Reading a nanobody interface on ADP-ribosyl-(dinitrogen reductase) hydrolase

Target, ADP-ribosyl-(dinitrogen reductase) hydrolase from Gammaproteobacteria, possibly one domain of it: MLEITDKIREKLKNKHNVSENMVREAFANRQGCFLKDQREKHGTIPPTHWFVSETDNGIKLKVCFIHLDGVFYIKTAYRANLSEQRIYEKYGS
Binder, the starting nanobody: QVQLQESGGGLVQAGGSLRLSCAASGSSIIDYIPGWYRQAPGKQRELVAVIFRRSTIYADSVKGRFTISRDNAKNTVYLQMDSLRPEDTAVYYCNAVDFEDPDLVYWGQGTQVTVSS

A model of the two together, with the target as the first chain:
């Protein structure tokens, strides 16, 4: 189950020009694994994970989330730069 | 920023119940991921429970006995502890992790729970 709060939905739309539907497509089209955000150093729960996937029309989207009790709470999503795409191809595919 | 104050600790006999409260001030708790942790003497602090939106997580040792909940109107998080055992004796801490920046973690001062046999 995927959840996007009103605050996050507004941020995705206004800051990144990413719709909720694009995030849902990226999850549905995902072919790699979820990667843990290595920049988080103090192991408080819950950890942030991320992946890169394509929307139905081919936009490479990076999605960051926390996973709790079967629910994916979206933190952010935006078009992945080339570095992020390469990292994901190396470690997540 | 959020400030947290635990209350409700005390001495209780094994098999008894206790309800801990964590009152938040300075910010609404809805923007955070609250949790309860405990630390027994000579042990590392361990997770007890986390709540966020509709989701909860419990340590295996407390599943079925403890219930985390929140009241957004009172800006307060609760831990209902039932069927208490001597091994539940610890200082209980609440925390709040900022959802957007998980490096921002705020802790209460802790409340002692002592379970006698």
């Amino acid at each position: 189950m995927l959840e996007i709060t009103d605050k996050i939905r507004e941020k995705l739309k206004n800051k990144h020009n990413v719709s909720e539907n694009m995030v849902r497509e990226a999850f549905a089209n995902r072919q790699g694994c979820f990667l843990k955000d290595q920049r988080e150093k103090h192991g408080t729960i819950p950890p942030t994970h991320w992946f890169v996937s394509e929307t139905d029309n081919g936009i490479k989207l990076k999605v960051c989330f926390i996973h709790l009790d079967g629910v994916f709470y979206i933190k952010t999503a935006y078009r992945a730069n080339l570095s992020e795409q390469r990292i994901y191809e190396k470690y997540g595919s | 920023q959020v400030q947290l104050q635990e209350s409700g600790g005390g001495l209780v006999q094994a098999g008894g119940s206790l309800r801990l409260s964590c009152a938040a001030s300075g910010s609404s708790i809805i923007d955070y991921i609250p949790g309860w942790y405990r630390q027994a003497p000579g042990k590392q602090r361990e997770l007890v429970a986390v709540i966020f939106r509709r989701s909860t997580i419990y340590a295996d040792s407390v599943k079925g006995r403890f219930t985390i909940s929140r009241d957004n109107a009172k800006n307060t998080v609760y831990l209902q502890m039932d069927s208490l055992r001597p091994e539940d004796t610890a200082v209980y801490y609440c925390n709040a992790v900022d959802f957007e920046d998980p490096d921002l973690v705020y802790w209460g001062q802790g409340t002692q729970v002592t379970v006698s046999s």

The site on the target combines three surfaces. A helix supplies Lys7, Ile8 and Lys11. Strands supply Ile66, Leu68, Val71, Tyr73, Ile74 and Lys75. Loops add Thr5, Asp69 and the stretch from Glu40 to Pro46. It is therefore a greasy, partly aromatic patch with charges around it. Residues are numbered sequentially along each chain, not by an antibody scheme.

All the structures and binding outcomes here are computed, and no experiment stands behind them. Each candidate is compared with the baseline, meaning the best design so far, which is at first the starting nanobody.

What happens with Phe99 to Glu? In the binder's CDR3, Phe99 packs against target residues Ile8, Ile66, Tyr73, Ile74 and Lys75.
Prediction: the candidate comes out behind, and the baseline stays. Glu99 has no reliably modelled position, so its contacts can't be read. A likely reason is that a charged side chain suits this largely nonpolar patch poorly.

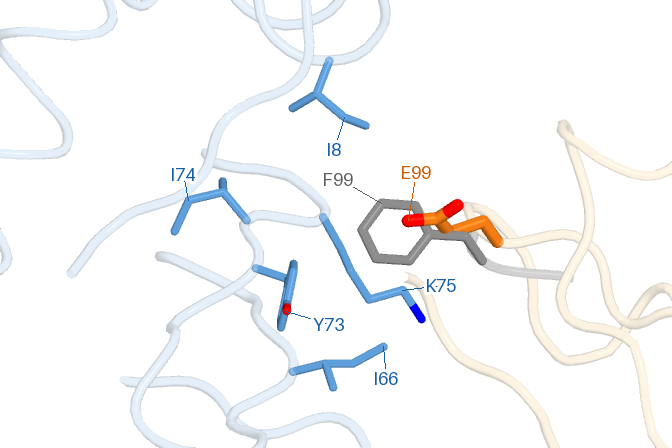
Close-up of Phe99 to Glu, with the old side chain in gray, the new one in orange, and target residues Ile8, Ile66, Tyr73, Ile74 and Lys75 in blue. Here and below, any dashes link polar atoms that lie close in one sampled model; the description keeps to bonds found in a majority of the models.

Now take four substitutions together: Phe52 to Trp, Ser55 to Trp, Phe99 to Lys and Glu100 to Tyr. In CDR2, Phe52 packs on Ile66, Leu68 and Tyr73, and its backbone hydrogen-bonds to Tyr73. Ser55 hydrogen-bonds to Tyr73 and to the backbone of Leu68. In CDR3, Glu100 forms a salt bridge, a pairing of opposite charges, with the target's Lys7. Does the set help?
Prediction: binding is strongly reduced, and the baseline stays. None of the new side chains is placed with confidence. Losing the acidic charge beside Lys7 may contribute, but the four effects can't be separated.

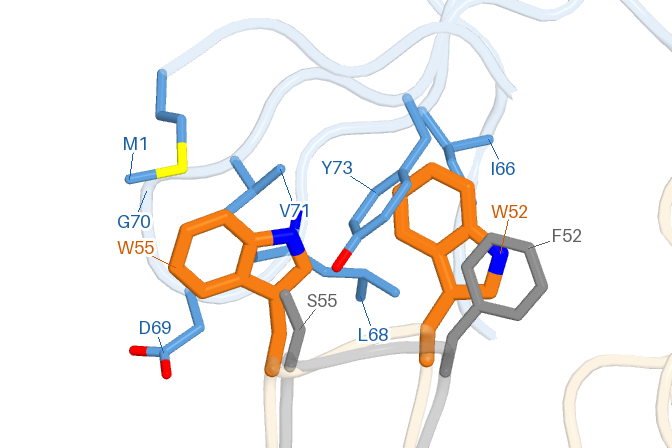
Close-up of Phe52 to Trp and Ser55 to Trp, laid onto the earlier design's pose, with target residues including Ile66, Leu68, Val71 and Tyr73.

What if Phe52 to Trp is instead paired with Pro102 to Ser? Pro102, in CDR3, packs on the target's Glu40.
Prediction: the candidate ranks higher and becomes the new baseline, carrying Trp52 and Ser102. Trp52 still packs on Ile66, Leu68 and Tyr73, Ser102 hydrogen-bonds to Glu40 and Lys75, and the binder's Arg53 gains a salt bridge with Glu3. Serine's polarity probably suits these charged neighbors, though neither substitution is isolated.

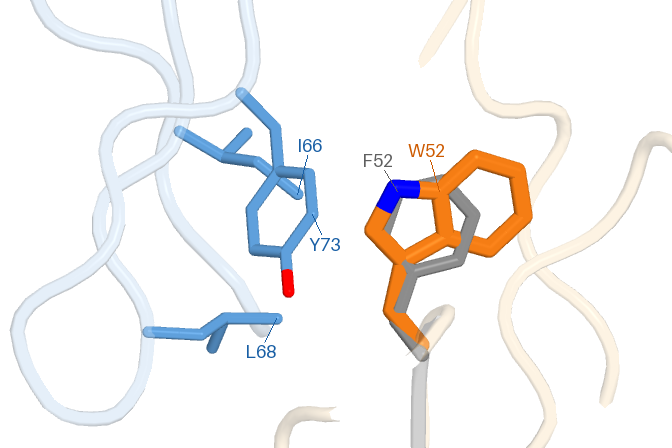
Close-up of Phe52 to Trp beside target residues Ile66, Leu68 and Tyr73.

Can CDR3 take Val97 to Leu, Phe99 to Trp, Glu100 to Arg and Asp103 to Ile at once? Val97 only grazes Ile45, and Phe99 keeps its packing. Glu100 now bridges to both Lys7 and Lys11, and Asp103 hydrogen-bonds to the backbone of Lys41.
Prediction: this candidate falls far behind, and the baseline stays. No trustworthy placement emerges for the new residues. Arg100 would set a positive charge near two target lysines, a plausible source of repulsion within the group.

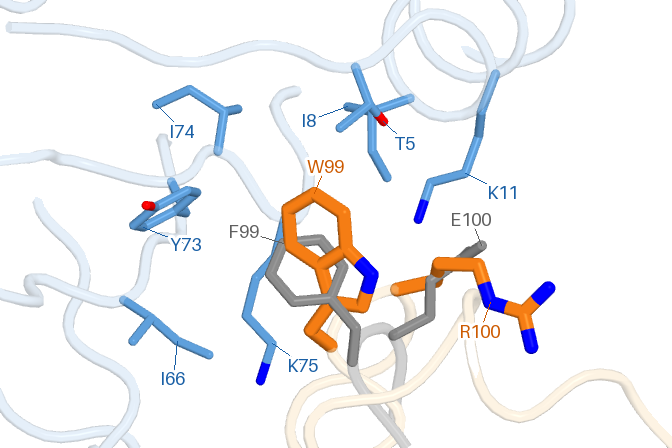
Close-up of Phe99 to Trp and Glu100 to Arg, with target residues including Ile8, Lys11, Ile66 and Tyr73.

How about Arg53 to Tyr, Arg54 to Tyr, Ser55 to Leu and Ser102 to Thr? Both arginines form salt bridges with Glu3. Arg53 also packs on Thr5 and Tyr73, and Arg54 on Met1. Ser55 and Ser102 keep their hydrogen bonds.
Prediction: binding is much reduced, and the baseline stays. The model gives no dependable contacts for the replacements. Removing two positive charges near Glu3 may matter, but the set hides each share.

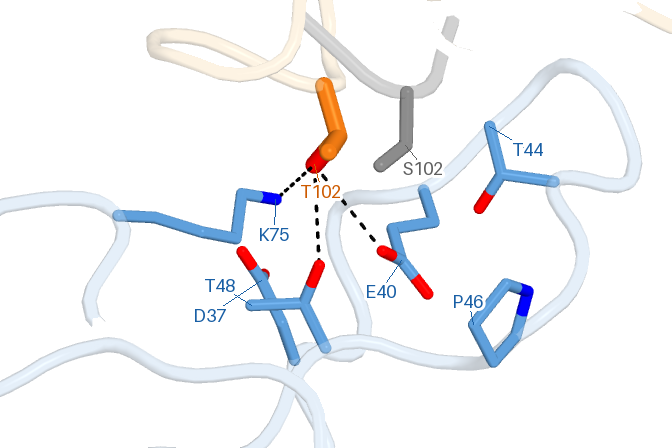
Close-up of Ser102 to Thr, with target residues including Glu40, Thr44, Thr48 and Lys75.

Does trimming Thr56 to Ala change much? This CDR2 residue makes only slight contact with the target's Asp69.
Prediction: binding is essentially unchanged, and the baseline stays. Ala56 touches Asp69 just as lightly, while Ser102 loses its hydrogen bond to Lys75. The small role of the original side chain probably explains the result.

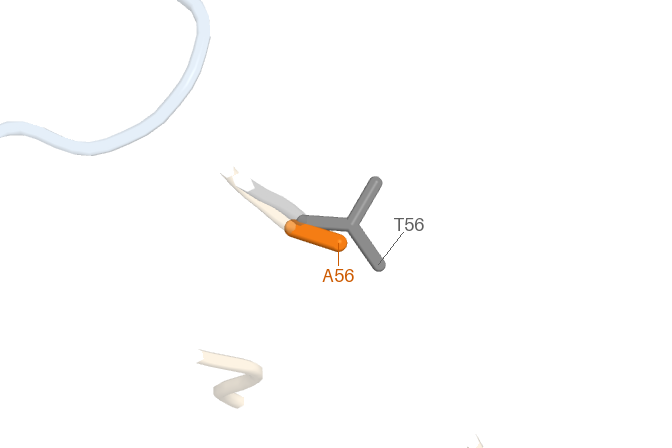
Close-up of Thr56 to Ala, where no target residue is near enough to be drawn.

What does Ser102 to Thr do alone? Ser102 hydrogen-bonds to Glu40 and Lys75.
Prediction: the candidate ranks lower, and the baseline stays. Thr102 keeps both bonds and adds one to Thr48, but Glu100 loses its salt bridge with Lys11. That lost charge pairing may outweigh the gain.

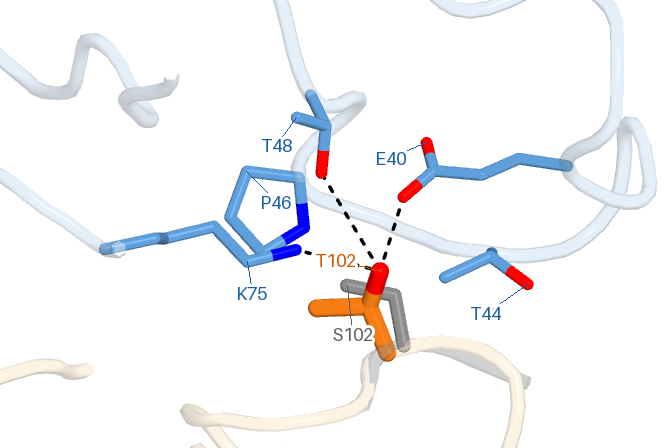
Close-up of Ser102 to Thr, with target residues including Glu40, Thr48 and Lys75.

Next come Arg53 to Phe and Arg54 to Lys. Can they replace two arginines that both bridge to Glu3?
Prediction: the candidate comes out far behind, and the baseline stays. Phe53 packs on Tyr73 but no longer on Thr5, Lys54 only grazes Tyr73, and both salt bridges are gone. Phenylalanine has no charge to offer Glu3, which may contribute.

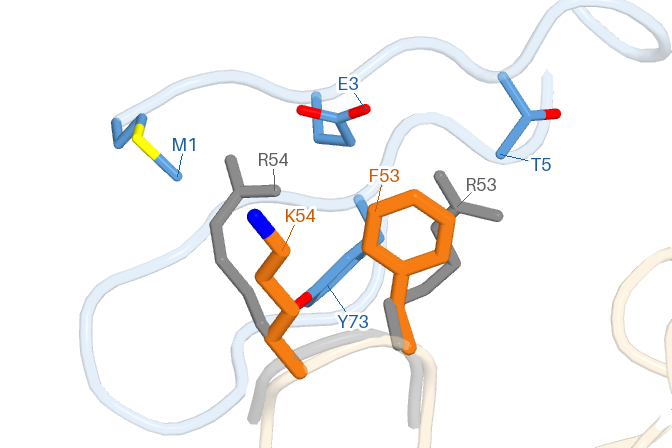
Close-up of Arg53 to Phe and Arg54 to Lys beside target residues Met1, Glu3, Thr5 and Tyr73.

The baseline now has Trp52 and Ser102. How does Phe99 to Glu fare in this setting, where Phe99 makes the same five contacts as at the start?
Prediction: binding is reduced by a large margin, and the baseline stays. Glu99 again lacks a confident position. As before, a charge in place of an aromatic ring is the likely problem.

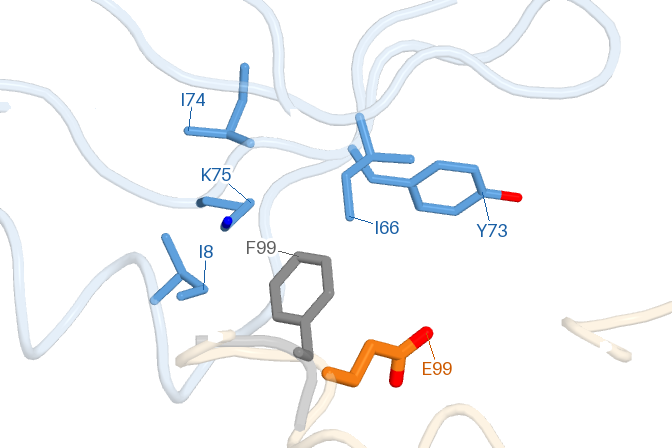
Close-up of Phe99 to Glu in the later design, with target residues Ile8, Ile66, Tyr73, Ile74 and Lys75.

Would Ile57 to Ala matter? Ile57, in CDR2, packs on the target's Leu68.
Prediction: the candidate comes out ahead, and Ala57 joins the baseline. Ala57 barely meets Leu68, Trp52 stops packing on that residue, and Ser102 loses its bond to Lys75. Fewer contacts accompany a better ranking, so the contacts don't explain it.

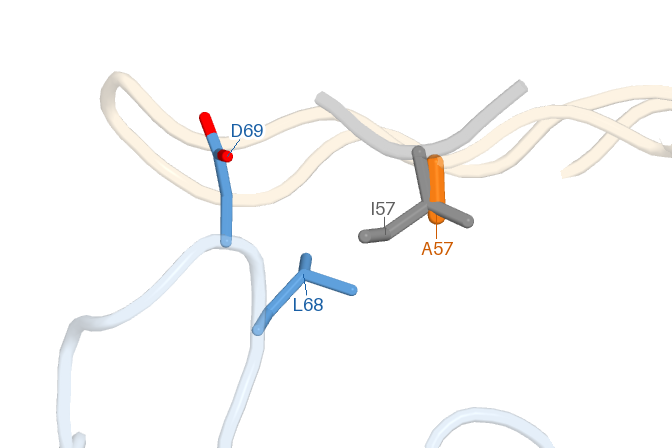
Close-up of Ile57 to Ala beside target residues Leu68 and Asp69.

Consider Ile33 to Tyr with Arg54 to Val. Ile33, in CDR1, packs on Pro46, and Arg54 bridges to Glu3. Is this a good exchange?
Prediction: the candidate ranks far lower, and the baseline stays. Tyr33 packs on Pro46 and Ile66 and hydrogen-bonds to the backbone of Pro46. Tyr37 gains a bond to the backbone of Ile45, and Val50 packs on Pro46. Val54 merely grazes Tyr73. The added contacts leave the drop unexplained.

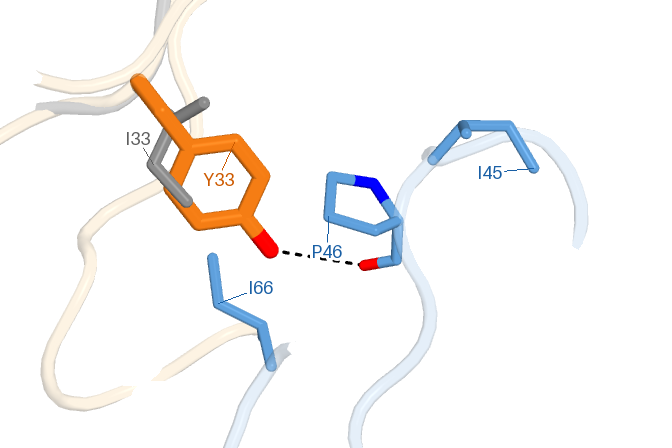
Close-up of Ile33 to Tyr beside target residues Ile45, Pro46 and Ile66.

What of Arg53 to Tyr, Thr56 to Ser, Ala57 to Val and Glu100 to Lys? Arg53 bridges to Glu3 and packs on Thr5 and Tyr73, Thr56 and Ala57 make light contacts, and Glu100 bridges to Lys7 and Lys11.
Prediction: binding is greatly reduced, and the baseline stays. Tyr53 keeps its packing without the salt bridge, Ser56 grazes Asp69, and Val57 packs on Leu68. Tyr37 and Val50 also gain contacts, but Lys100 holds no steady one. Repulsion between Lys100 and the target's lysines is a likely contributor.

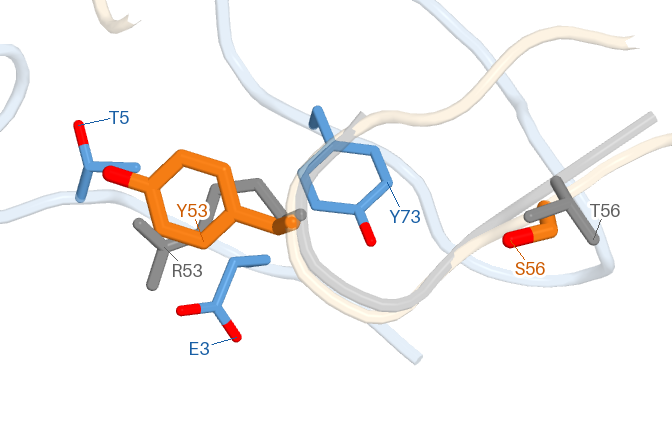
Close-up of Arg53 to Tyr and Thr56 to Ser beside target residues Glu3, Thr5 and Tyr73.

Can Phe99 to Leu keep the patch covered? The replacement is still greasy, and Phe99 has its usual five contacts.
Prediction: the candidate falls well behind, and the baseline stays. Leu99 can't be placed confidently. Leucine is smaller and lacks an aromatic ring, which probably matters here.

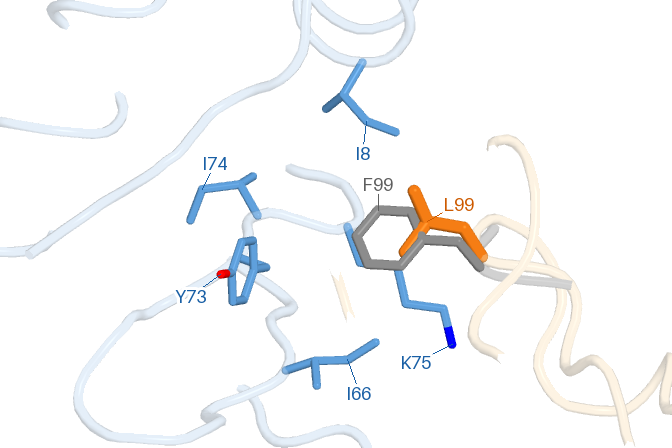
Close-up of Phe99 to Leu, with target residues Ile8, Ile66, Tyr73, Ile74 and Lys75.

Does Arg54 to Lys, taken alone, alter the outcome? Arg54 bridges to Glu3.
Prediction: the ranking hardly moves, and the baseline stays. Lys54 lightly touches Met1, Glu3 and Tyr73 without a salt bridge. Keeping the positive charge may be enough.

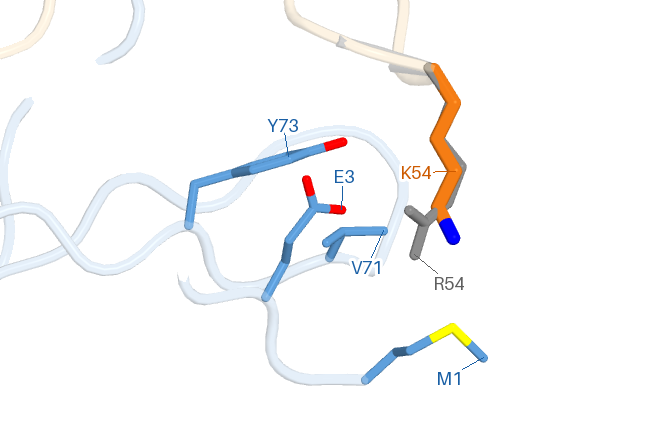
Close-up of Arg54 to Lys beside target residues Met1, Glu3, Val71 and Tyr73.

Now Ile33 to Tyr returns with Thr56 to Val. Ile33 packs on Pro46, and Thr56 brushes Leu68 and Asp69. What follows?
Prediction: the candidate comes out behind, and the baseline stays. Tyr33 again bonds to the backbone of Pro46 and packs on Pro46 and Ile66, while Val56 only grazes Asp69. Tyr37, Val97 and Ser102 gain contacts too, so the listed interactions don't account for the decline.

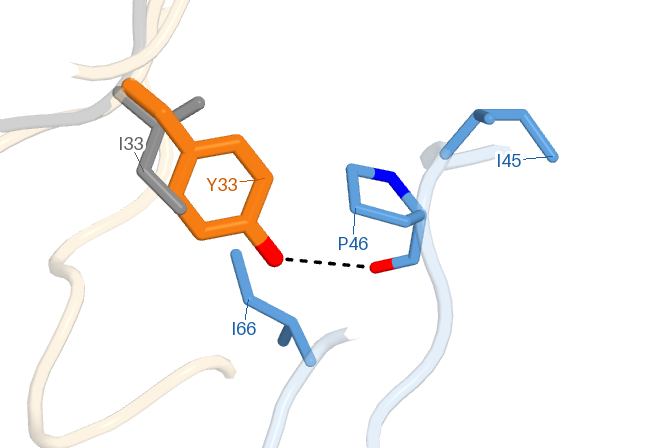
Close-up of Ile33 to Tyr in the later design, with target residues Ile45, Pro46 and Ile66.

Could CDR2 accept Trp52 to Leu, Arg53 to His, Ser55 to Lys and Thr56 to Ile? Trp52 packs on Ile66 and Tyr73, Arg53 bridges to Glu3, Ser55 keeps its hydrogen bonds, and Thr56 makes light contact.
Prediction: binding is sharply reduced, and the baseline stays. The new side chains have no reliable pose. Loss of the aromatic ring at 52 may contribute, among four changes.

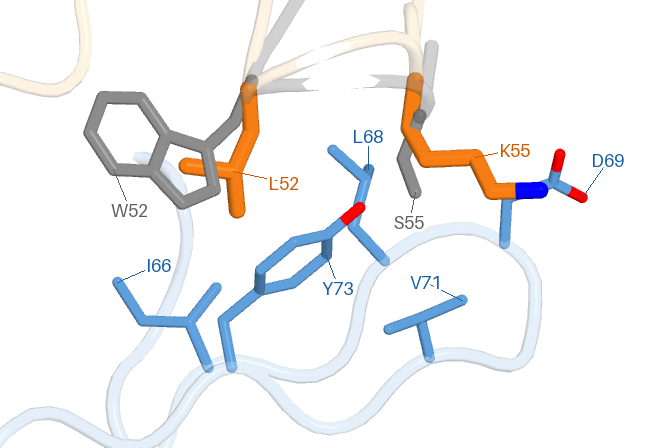
Close-up of Trp52 to Leu and Ser55 to Lys, with target residues including Ile66, Leu68 and Tyr73.

How do Phe99 to Trp and Ser102 to Ala perform together? Phe99 has its five contacts, and Ser102 hydrogen-bonds to Glu40.
Prediction: the candidate ranks lower, and the baseline stays. Trp99 keeps every contact except Ile8, and Ala102 touches its neighbors only lightly. Asp31 loses a salt bridge with Lys7, and Glu100 stops packing on Ile8. Alanine's side chain cannot hydrogen-bond to Glu40, one possible factor.

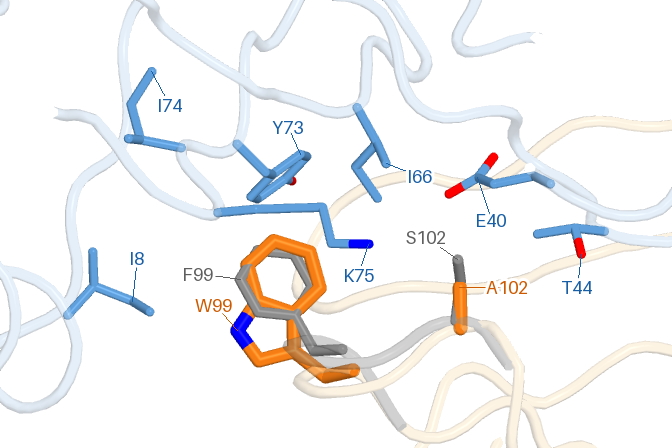
Close-up of Phe99 to Trp and Ser102 to Ala, with target residues including Ile8, Glu40, Ile66 and Tyr73.

Finally, consider Pro34 to Val, Trp52 to Phe, Arg54 to Lys and Thr56 to Ala. Pro34, in CDR1, has no steady target contact. Trp52 packs on Ile66 and Tyr73, Arg54 bridges to Glu3, and Thr56 touches lightly. Does the combination pay?
Prediction: the candidate comes out ahead, and all four substitutions enter the baseline. Phe52 packs on Tyr73, Lys54 and Ala56 make light contacts, and Val34 makes none that lasts. Ile33 now also packs on Ile66, and Glu100 on Lys7, while Asp31 loses its bridge to Lys7. The contacts don't show which substitution is responsible.

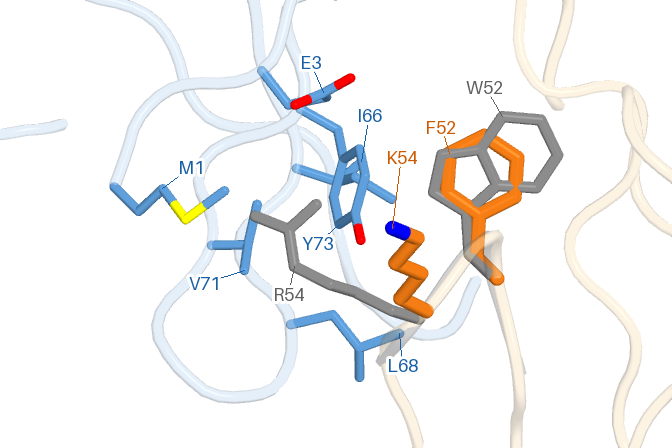
Close-up of Trp52 to Phe and Arg54 to Lys, with target residues including Glu3, Ile66, Leu68 and Tyr73.

This last candidate is the overall best, with predicted binding far improved over the starting design and a confidently modelled interface.
Binder, the final nanobody: QVQLQESGGGLVQAGGSLRLSCAASGSSIIDYIVGWYRQAPGKQRELVAVIFRKSAAYADSVKGRFTISRDNAKNTVYLQMDSLRPEDTAVYYCNAVDFEDSDLVYWGQGTQVTVSS

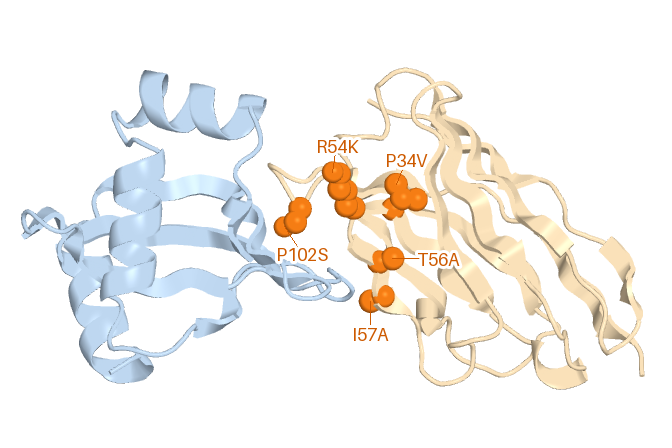
The whole final complex, with the target in pale blue, the binder in pale orange, and side chains that differ from the start as orange spheres.

What does this target want from a binder? The predictions most clearly favor phenylalanine at 99, against Ile8, Ile66, Tyr73, Ile74 and Lys75. Glu and Leu each rank lower as single substitutions, and Lys and Trp appear only in sets that rank lower. At 52, an aromatic residue is favored: Trp and Phe both occur in improved designs, though always with other changes.

Near the target's Lys7 and Lys11, the predictions favor an acidic Glu100. Tyr, Arg and Lys there all occur in groups that fall far behind, so avoiding a positive charge is sensible but not proven in isolation. Arg53 and Ser55 also look worth keeping, since every set that replaces either one ranks far lower. At 54, Lys does about as well as Arg when tested alone.

At 102, a small polar serine is favored near Glu40. Thr alone ranks lower, and Ala does so alongside another change. At 57, small Ala outranks Ile, while 56 accepts Ala with little effect. Ile33 is the safer choice over Tyr, which appears only in two weaker pairs. More contacts don't guarantee a better prediction: favor an aromatic core, fitting charges and modest side chains at the edge.